Fitting an antibody to the face of an archaeal N-acetyltransferase

How do you grip a surface that is both oily and charged? Our target, an N-acetyltransferase from a Candidatus Verstraetearchaeota archaeon, offers strands on which leucine and aromatic rings lie among arginines, with loops around them. A binder has to cover the nonpolar side chains without leaving a buried charge unpartnered. Everything I say about binding comes from predicted structures, and none of it has been measured.

The target sequence is: MSARNQESTYKPIIRESQGLIFIRLAPGKYAFLRYSVNEGKMFINEAYTPEEYRGRGLATKLMEAAVSYAKERNLKIIPVCSFARHYLNKHPELSNLFEQA

The starting antibody Fv is: VH: DVQLQESGPSLVKPSQTLSLTCSVTGDSIRFYFWSWIRKFPGNRLEYMGYVYYDGESEYNPSLKSRISITRDTSKNQYYLDLNSVTTEDTATYYCANDDPEYWGQGTLVTVSA VL: DIVLTQSPATLSVTPGNSVSLSCRASQSVLFFLHWYQQKSHESPRLLIKATDVLNSGIPSRFSGSGSGTDFTLSINSVETEDFGMYFCQQEFSSNYTFGGGTKLEIK

This is the structural model for those sequences.
Amino acid sequence: MSARNQESTYKPIIRESQGLIFIRLAPGKYAFLRYSVNEGKMFINEAYTPEEYRGRGLATKLMEAAVSYAKERNLKIIPVCSFARHYLNKHPELSNLFEQA
Amino acid sequence: DVQLQESGPSLVKPSQTLSLTCSVTGDSIRFYFWSWIRKFPGNRLEYMGYVYYDGESEYNPSLKSRISITRDTSKNQYYLDLNSVTTEDTATYYCANDDPEYWGQGTLVTVSA
Amino acid sequence: DIVLTQSPATLSVTPGNSVSLSCRASQSVLFFLHWYQQKSHESPRLLIKATDVLNSGIPSRFSGSGSGTDFTLSINSVETEDFGMYFCQQEFSSNYTFGGGTKLEIK
């Protein structure tokens, strides 16, 4: 894949009205996190990357966007899905931002 | 930034192959997604397919048996071949890229005996 | 295929008034819906991407809203240059589909 297209255009977009953080990979192909916000907590409910795009750090980029979003809005993150829990385990420096599901 | 221009015949006979060229300037076709879209009389738009930045193509299932979209990166061009045309294939053909955000001018192709 | 149904088919409006154009999808497309304008003898022009993101160079009197299956393009204070065809297009699936269009014409 072209370096120009992949490196510069893989920026997550947050759709608050839909509880979605996503990256457009190709026509009709998206990597995303689904989240909900309740009582000062951001629940990371689902992470999805199309099989052909796995192994490129896309889910990590999505979680980085979620962390930034939570910090800006003073939210605690509840890692409901398995990827979000895995991310917390790899990032103990973020433990004060996370709570157990 | 990116400009697209369709070229090819304006008249094709039934059962022949319709072949069009899209010439792209302003960026390399090795980037983005490059598609063909057509507009029928009566204002109905139909996505036909696209060629990916690695040269692989994806097609509208309704056309898959008779369509081919290819490219030549050295000429910065990509192509449409539509086999076995009928009068139902009379349309204005557009090349386009991205969402698509950038469209060519369109070229009217009439299929008539 | 995901069918997009636009209504009304024709909308007559006096310049200066505001209008809303409807696009309904046969299944949820989340927010992956785009809006285009096409004037006579011109190529389609992308107005709104992803439901409500105004494309570069498009006047702020255009706006989009909706989600799932129901989407709206709004034009606040229609100008004479706005008359023409409007199409919605879904990009939820790689097999893009377009709506049948709404013709916006002077009353």

Numbering runs sequentially along each chain. At the start, the light chain covers the target's Leu20, Phe22 and Tyr30, acidic side chains meet its Arg4, Arg15 and Arg24, and aromatic rings gather around its Pro27. Each round mutates the working design, our best so far, and is compared with it.

We begin with heavy-chain tyrosine 53 to proline, in CDR-H2, where the tyrosine only brushes the target's Asn5, Gln6 and Arg56. Predicted affinity rises, and we keep the mutation. Proline makes no steady contact, but heavy-chain Tyr32 now packs on target Met1 and light-chain Phe32 on target Leu20, while heavy-chain Asp27 loses its salt bridge to target Arg4. The benefit looks indirect, perhaps from a stiffer loop.

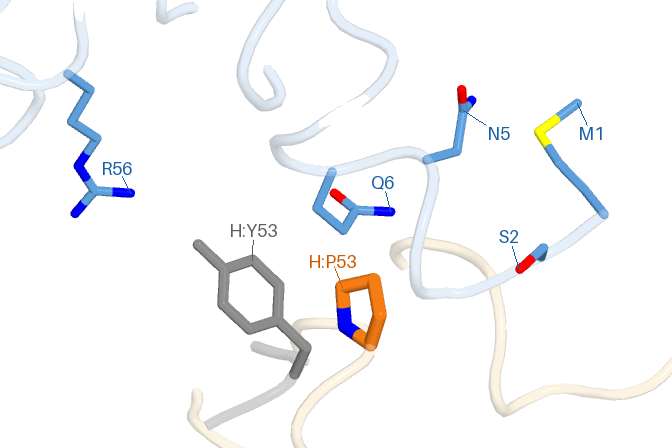
Heavy-chain tyrosine 53 to proline near target Asn5, Gln6 and Arg56, with the old side chain gray, the new one orange and the target blue. Only one of the repeated predictions is pictured each time, with dashes for its possible hydrogen bonds; a bond that most other predictions lack is treated as absent in the text.

Round two combines heavy-chain tyrosine 50 to methionine with light-chain phenylalanine 32 to lysine, phenylalanine 92 to leucine and tyrosine 96 to isoleucine. Both tyrosines rest on target Pro27, Phe32 lies against target Leu20 and Tyr30, and Phe92 grazes target Gly28 and Tyr30. Predicted affinity falls sharply, and no reliable complex emerges. Stripping out so many rings probably costs packing, though we cannot single out a culprit.

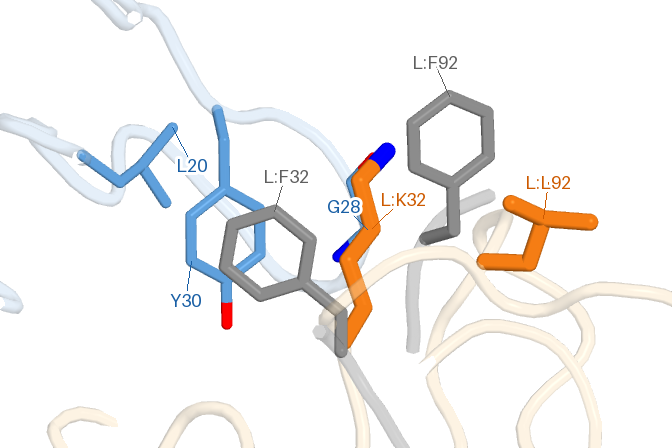
Light-chain phenylalanine 32 to lysine and phenylalanine 92 to leucine, with target Leu20, Gly28 and Tyr30.

Next comes light-chain glutamate 91 to aspartate, in CDR-L3. The glutamate forms a salt bridge with target Arg24 and hydrogen-bonds to target Tyr30 through both side chain and backbone. This is predicted to weaken binding greatly, leaving the pose uncertain. Aspartate is a carbon shorter, so it may hold its charge where it cannot be satisfied.

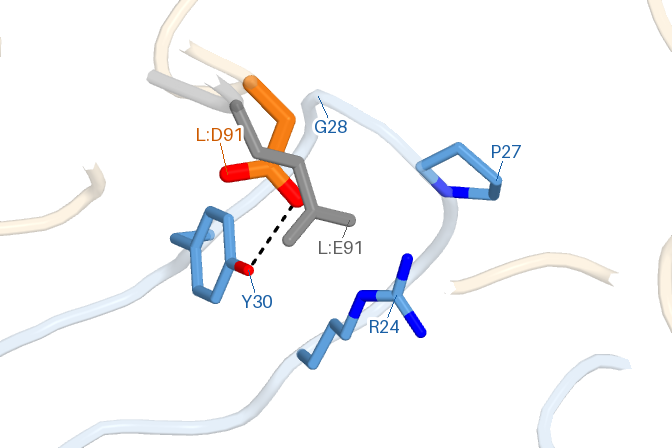
Light-chain glutamate 91 to aspartate, with target Arg24 and Tyr30.

Round four takes light-chain phenylalanine 31 to methionine, in CDR-L1. In the working design this ring packs only on target Gln18. Predicted affinity increases substantially, and the methionine stays. It lies across the target's Arg15, Gln18, Leu20 and Phe22, and the backbone of light-chain Gly66 gains a hydrogen bond to that Gln18. A flexible, nonpolar chain probably follows this uneven patch better than a rigid ring.

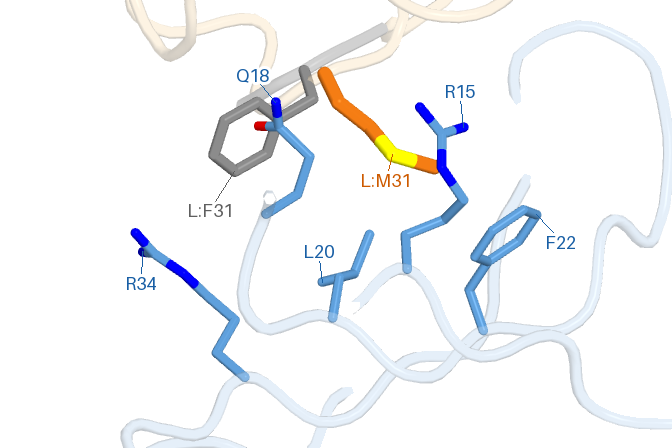
Light-chain phenylalanine 31 to methionine, with target Arg15, Gln18, Leu20 and Phe22.

Now we try heavy-chain phenylalanine 31 to aspartate, in CDR-H1, where the ring leans on target Arg4. Predicted affinity holds about level, so the working design stands. The aspartate hydrogen-bonds to target Gln6 instead, apparently an even trade.

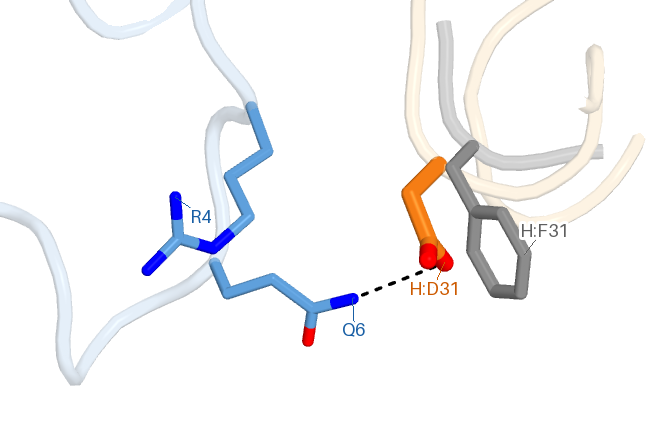
Heavy-chain phenylalanine 31 to aspartate, with target Arg4 and Gln6.

Round six is light-chain threonine 51 to alanine, at a CDR-L2 position that skims target Gln18. Little change in affinity is expected, and we leave it aside. Alanine skims the same residue. Light-chain Asp52 gains a hydrogen bond to it, while light-chain Glu91 loses contacts with target Pro27 and Gly28, so the shifts may cancel.

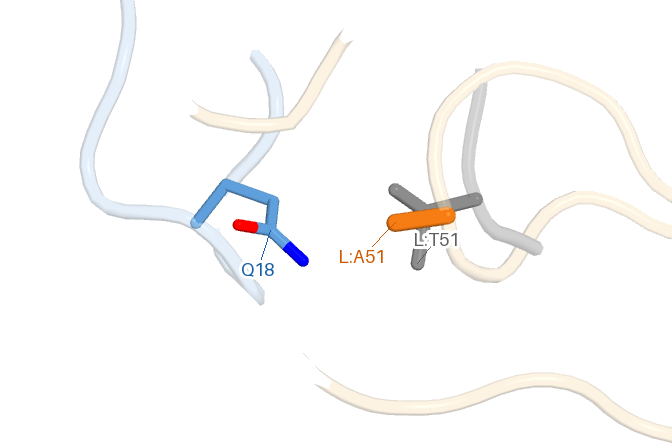
Light-chain threonine 51 to alanine beside target Gln18.

Round seven brings heavy-chain tyrosine 32 to tryptophan, phenylalanine 33 to aspartate and aspartate 99 to asparagine, plus light-chain leucine 30 to valine. On the target, the tyrosine contacts Ser2 and Arg4, the phenylalanine covers Ala26 and Pro27, the aspartate lies near Met1 and Arg24, and the leucine packs on Phe32 and Arg34. The set is expected to reduce affinity markedly and is dropped. Tryptophan finds no stable partner, the new aspartate loses Ala26, and valine swaps Arg34 for Leu20. A charge against nonpolar Pro27 is one plausible cause among several.

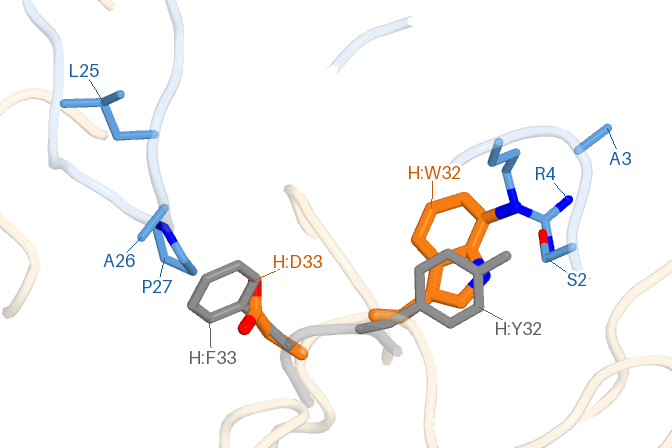
Heavy-chain phenylalanine 33 to aspartate and tyrosine 32 to tryptophan, with target Ser2, Arg4, Ala26 and Pro27.

What about heavy-chain aspartate 99 to glutamate? This CDR-H3 residue sits at the fringe of target Met1 and Arg24. Predicted affinity hardly moves, and we keep the aspartate. Glutamate only grazes target Ser2 and Arg24, so the extra length seems to buy nothing.

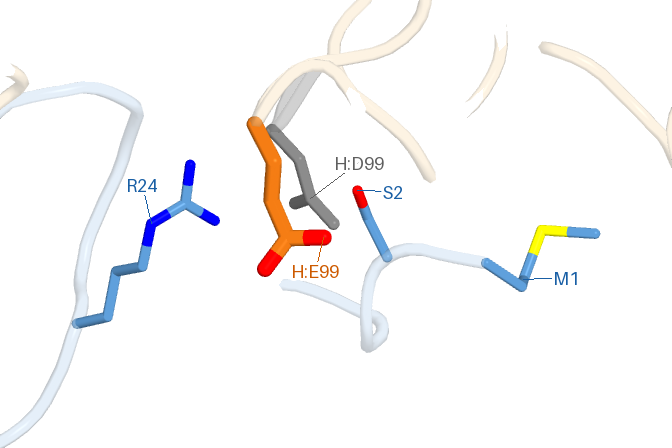
Heavy-chain aspartate 99 to glutamate, with target Met1, Ser2 and Arg24.

Round nine changes light-chain phenylalanine 32 to tyrosine. The CDR-L1 ring is nestled against the target's Leu20, Phe22 and Tyr30. Predicted affinity decreases steeply, and the complex can no longer be placed with confidence. The only addition is a hydroxyl, which suggests a snug site with no room or partner for a polar tip.

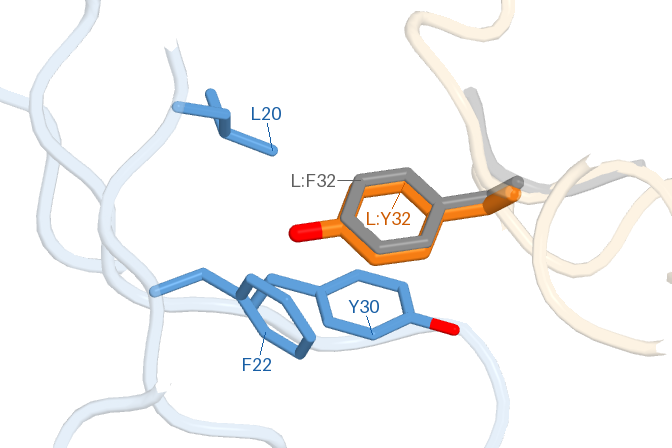
Light-chain phenylalanine 32 to tyrosine, laid onto the working design's pose, with target Leu20, Phe22 and Tyr30.

Round ten joins heavy-chain phenylalanine 31 to aspartate and phenylalanine 33 to tyrosine with light-chain glutamate 91 to alanine and serine 93 to threonine. The first ring touches target Arg4, the second target Ala26 and Pro27. The glutamate engages target Arg24, Pro27, Gly28 and Tyr30, and the serine brushes that Gly28. The combination is predicted to strengthen binding, and all four mutations go forward.

Heavy-chain Asp31 now pairs with Arg4, while the tyrosine and threonine keep their predecessors' contacts. Alanine retains only the backbone hydrogen bond to Tyr30, but light-chain Phe92 packs on that ring, and heavy-chain Asp99 and light-chain Tyr96 take up Arg24. Recalling round three, having no charge at light-chain 91 may be easier than having a misplaced one, although no single mutation can claim this gain.

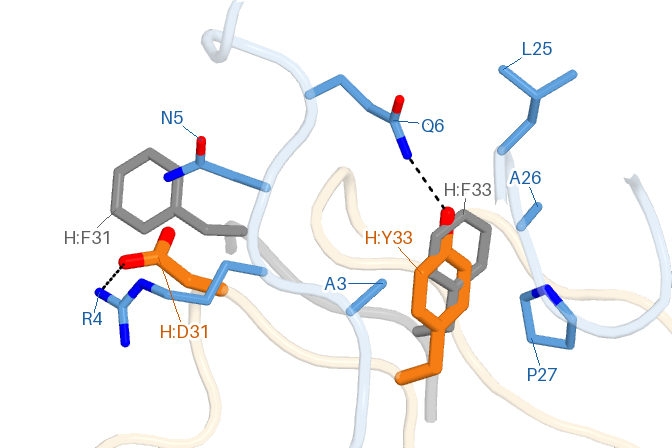
Heavy-chain phenylalanine 33 to tyrosine and phenylalanine 31 to aspartate, with target Arg4, Ala26 and Pro27.

We turn to light-chain serine 94 to glycine, in CDR-L3, lightly touching target Pro27 and Gly28. Predicted affinity is essentially unchanged, and serine stays. Glycine makes the same glancing contacts, so this side chain probably contributes little.

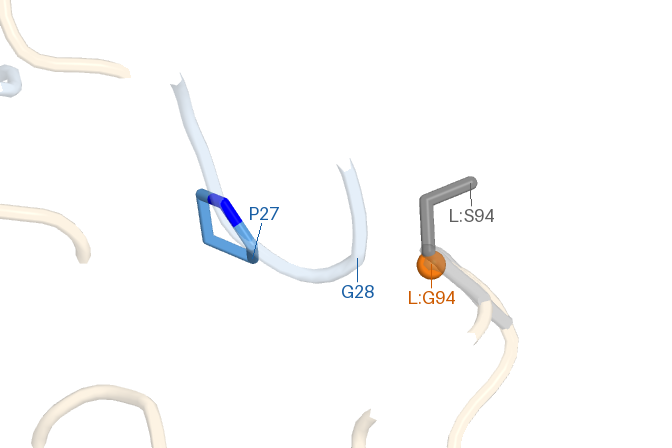
Light-chain serine 94 to glycine, with target Pro27 and Gly28.

Round twelve returns heavy-chain tyrosine 33 to phenylalanine, over target Ala26 and Pro27. Binding is predicted to stay much the same, so we retain tyrosine. Phenylalanine covers both residues and reaches target Ala3 too. The hydroxyl seems dispensable and is unlikely to explain round ten.

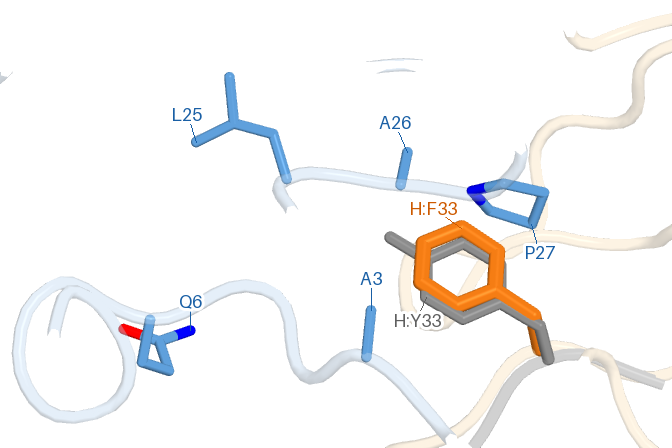
Heavy-chain tyrosine 33 to phenylalanine, with target Ala3, Ala26 and Pro27.

Round thirteen is light-chain phenylalanine 32 to leucine, again at the ring that meets target Leu20, Phe22 and Tyr30. A large fall in predicted affinity follows. Leucine holds on to Tyr30 alone, and light-chain Ala91 and Phe92 lose their grip on that residue. Being nonpolar is apparently not enough, since the smaller side chain fails to span the patch.

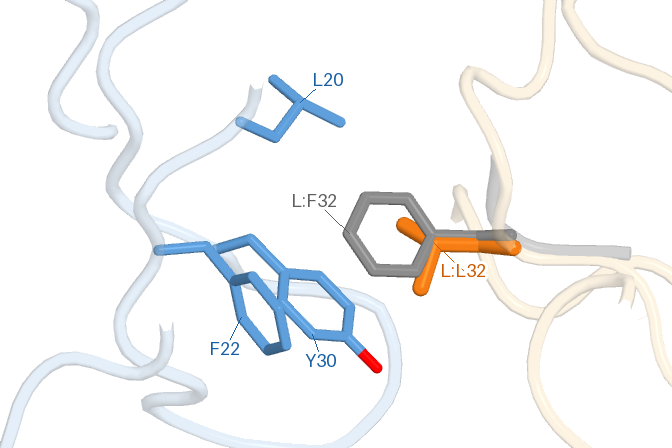
Light-chain phenylalanine 32 to leucine, with target Leu20, Phe22 and Tyr30.

Then we have heavy-chain glutamate 101 to aspartate, at a CDR-H3 position with no lasting target contact. Predicted affinity stays about where it was, and the mutation is not kept. Aspartate makes no steady contact either. The salt bridge from heavy-chain Asp31 to target Arg4 disappears, which hints that it is worth little.

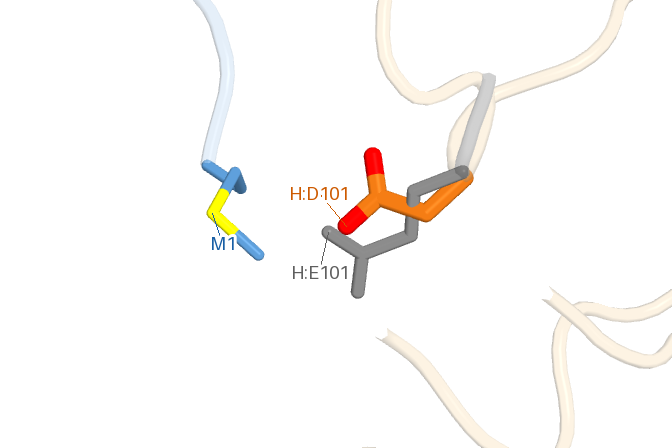
Heavy-chain glutamate 101 to aspartate, with target Met1.

Round fifteen makes heavy-chain tyrosine 32 to glutamate, asparagine 97 to leucine and aspartate 98 to glutamate, along with light-chain tyrosine 96 to glycine. Heavy-chain Tyr32 holds target Arg4, Asn97 has no regular partner, and Asp98 and light-chain Tyr96 each engage target Arg24 and Pro27. Together these are expected to reduce affinity, and we discard them. Glu98 keeps the salt bridge but leaves Pro27, glycine loses both partners, and Glu32 lets go of Arg4. A new salt bridge from heavy-chain Glu58 to target Lys29 seemingly cannot make up for those losses.

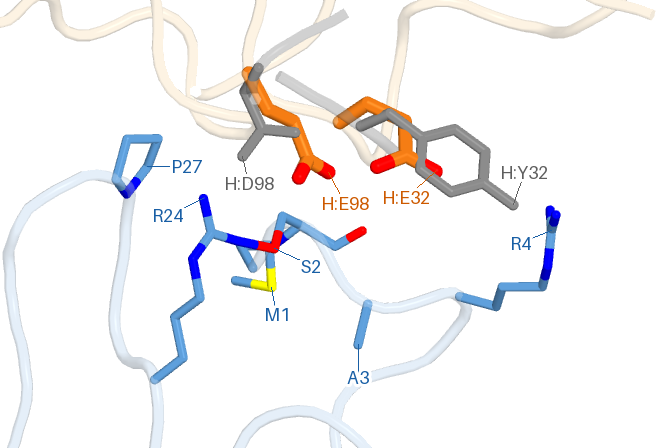
Heavy-chain aspartate 98 to glutamate and tyrosine 32 to glutamate, with target Arg4, Arg24 and Pro27.

In round sixteen we take light-chain phenylalanine 32 to isoleucine, at its seat on target Leu20, Phe22 and Tyr30. This is predicted to weaken binding severely. Like leucine, isoleucine reaches only Tyr30, and the neighbouring CDR-L3 contacts with that residue vanish. The site appears to need a broad, flat and wholly nonpolar ring.

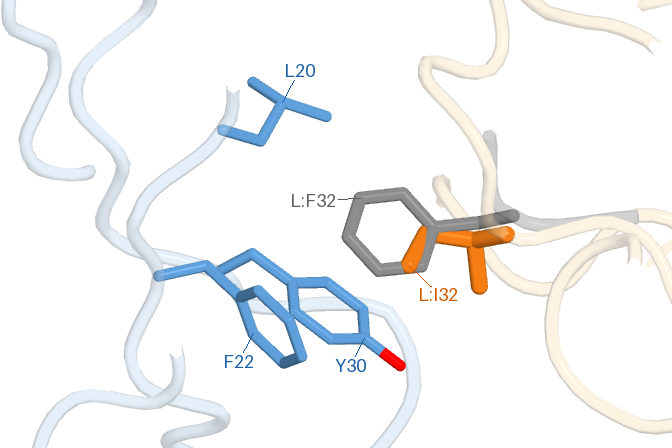
Light-chain phenylalanine 32 to isoleucine, with target Leu20, Phe22 and Tyr30.

Round seventeen pairs heavy-chain tyrosine 33 to histidine and asparagine 97 to leucine with light-chain methionine 31 to leucine and alanine 50 to lysine. The tyrosine covers target Ala26 and Pro27, and the asparagine has no steady contact. The methionine spans target Arg15, Gln18, Leu20 and Phe22, and the alanine's backbone bonds to that Arg15. Predicted affinity decreases, so the set is left behind. Histidine keeps the tyrosine's contacts, but light-chain Leu31 loses Phe22, which the lysine now touches. Shorter reach, or a positive charge near Arg15, could be responsible.

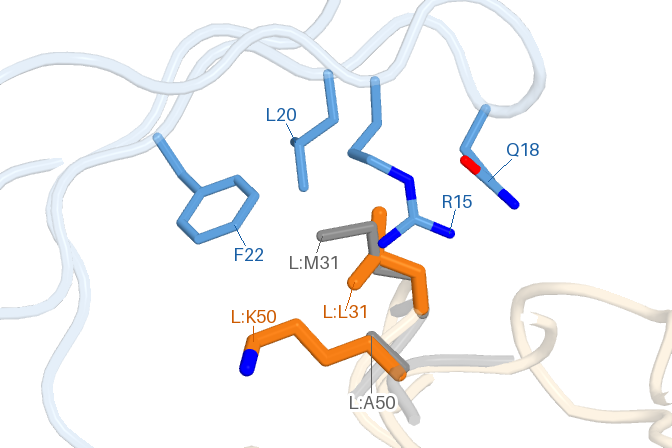
Light-chain methionine 31 to leucine and alanine 50 to lysine, with target Arg15, Gln18, Leu20 and Phe22.

Round eighteen tests heavy-chain asparagine 97 to leucine alone, replacing a CDR-H3 residue that stays clear of the target. There is no real change in predicted affinity, and we do not adopt it. Leucine packs on target Ala3, while heavy-chain Asp98 slips off target Pro27. The losses in rounds fifteen and seventeen therefore probably come from the other mutations.

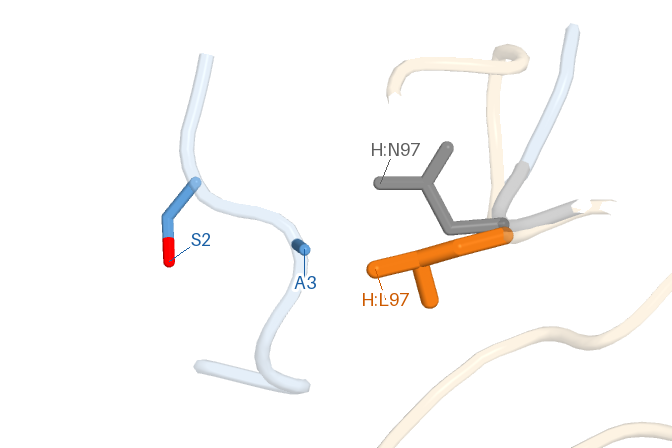
Heavy-chain asparagine 97 to leucine, with target Ser2 and Ala3.

The best design is thus the one from round ten, with heavy-chain Asp31, Tyr33 and Pro53 and light-chain Met31, Ala91 and Thr93. Its interface is confidently modelled, and its predicted affinity is far above that of the start.

Its sequence is: VH: DVQLQESGPSLVKPSQTLSLTCSVTGDSIRDYYWSWIRKFPGNRLEYMGYVYPDGESEYNPSLKSRISITRDTSKNQYYLDLNSVTTEDTATYYCANDDPEYWGQGTLVTVSA VL: DIVLTQSPATLSVTPGNSVSLSCRASQSVLMFLHWYQQKSHESPRLLIKATDVLNSGIPSRFSGSGSGTDFTLSINSVETEDFGMYFCQQAFTSNYTFGGGTKLEIK

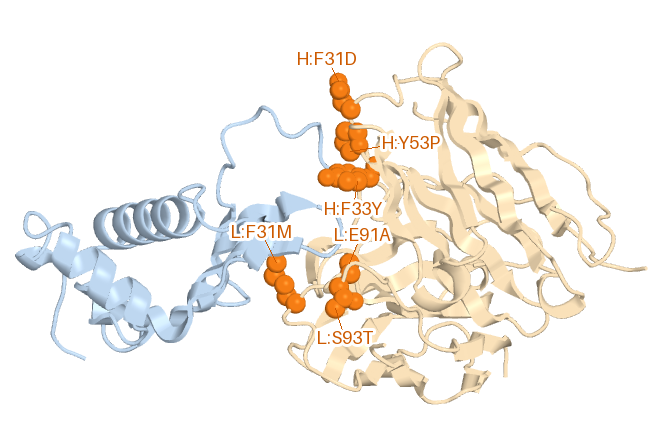
The final complex, with the target pale blue, the binder pale orange and side chains that differ from the start as orange spheres.

So what does this target want? Above all, the predictions favor nonpolar cover for its Leu20, Phe22 and Tyr30, with phenylalanine at light-chain 32 and flexible methionine at light-chain 31. They also favor proline at heavy-chain 53, away from direct contact.

The favored design places rings on target Pro27, from heavy-chain 33 and 50 and light-chain 96, with tyrosine or phenylalanine serving equally at heavy-chain 33. It meets target Arg24 with heavy-chain Asp98 and Asp99, and target Arg15 with light-chain Asp52. The evidence for these is less direct, coming from modelled contacts and grouped mutations. Light-chain 91 can be alanine in this setting, and fringe positions such as light-chain 51 and 94 and heavy-chain 97 and 101 tolerate the changes tried.

The predictions argue against a hydroxyl or a branched aliphatic side chain at light-chain 32, against aspartate at light-chain 91, and against removing several interface rings at once.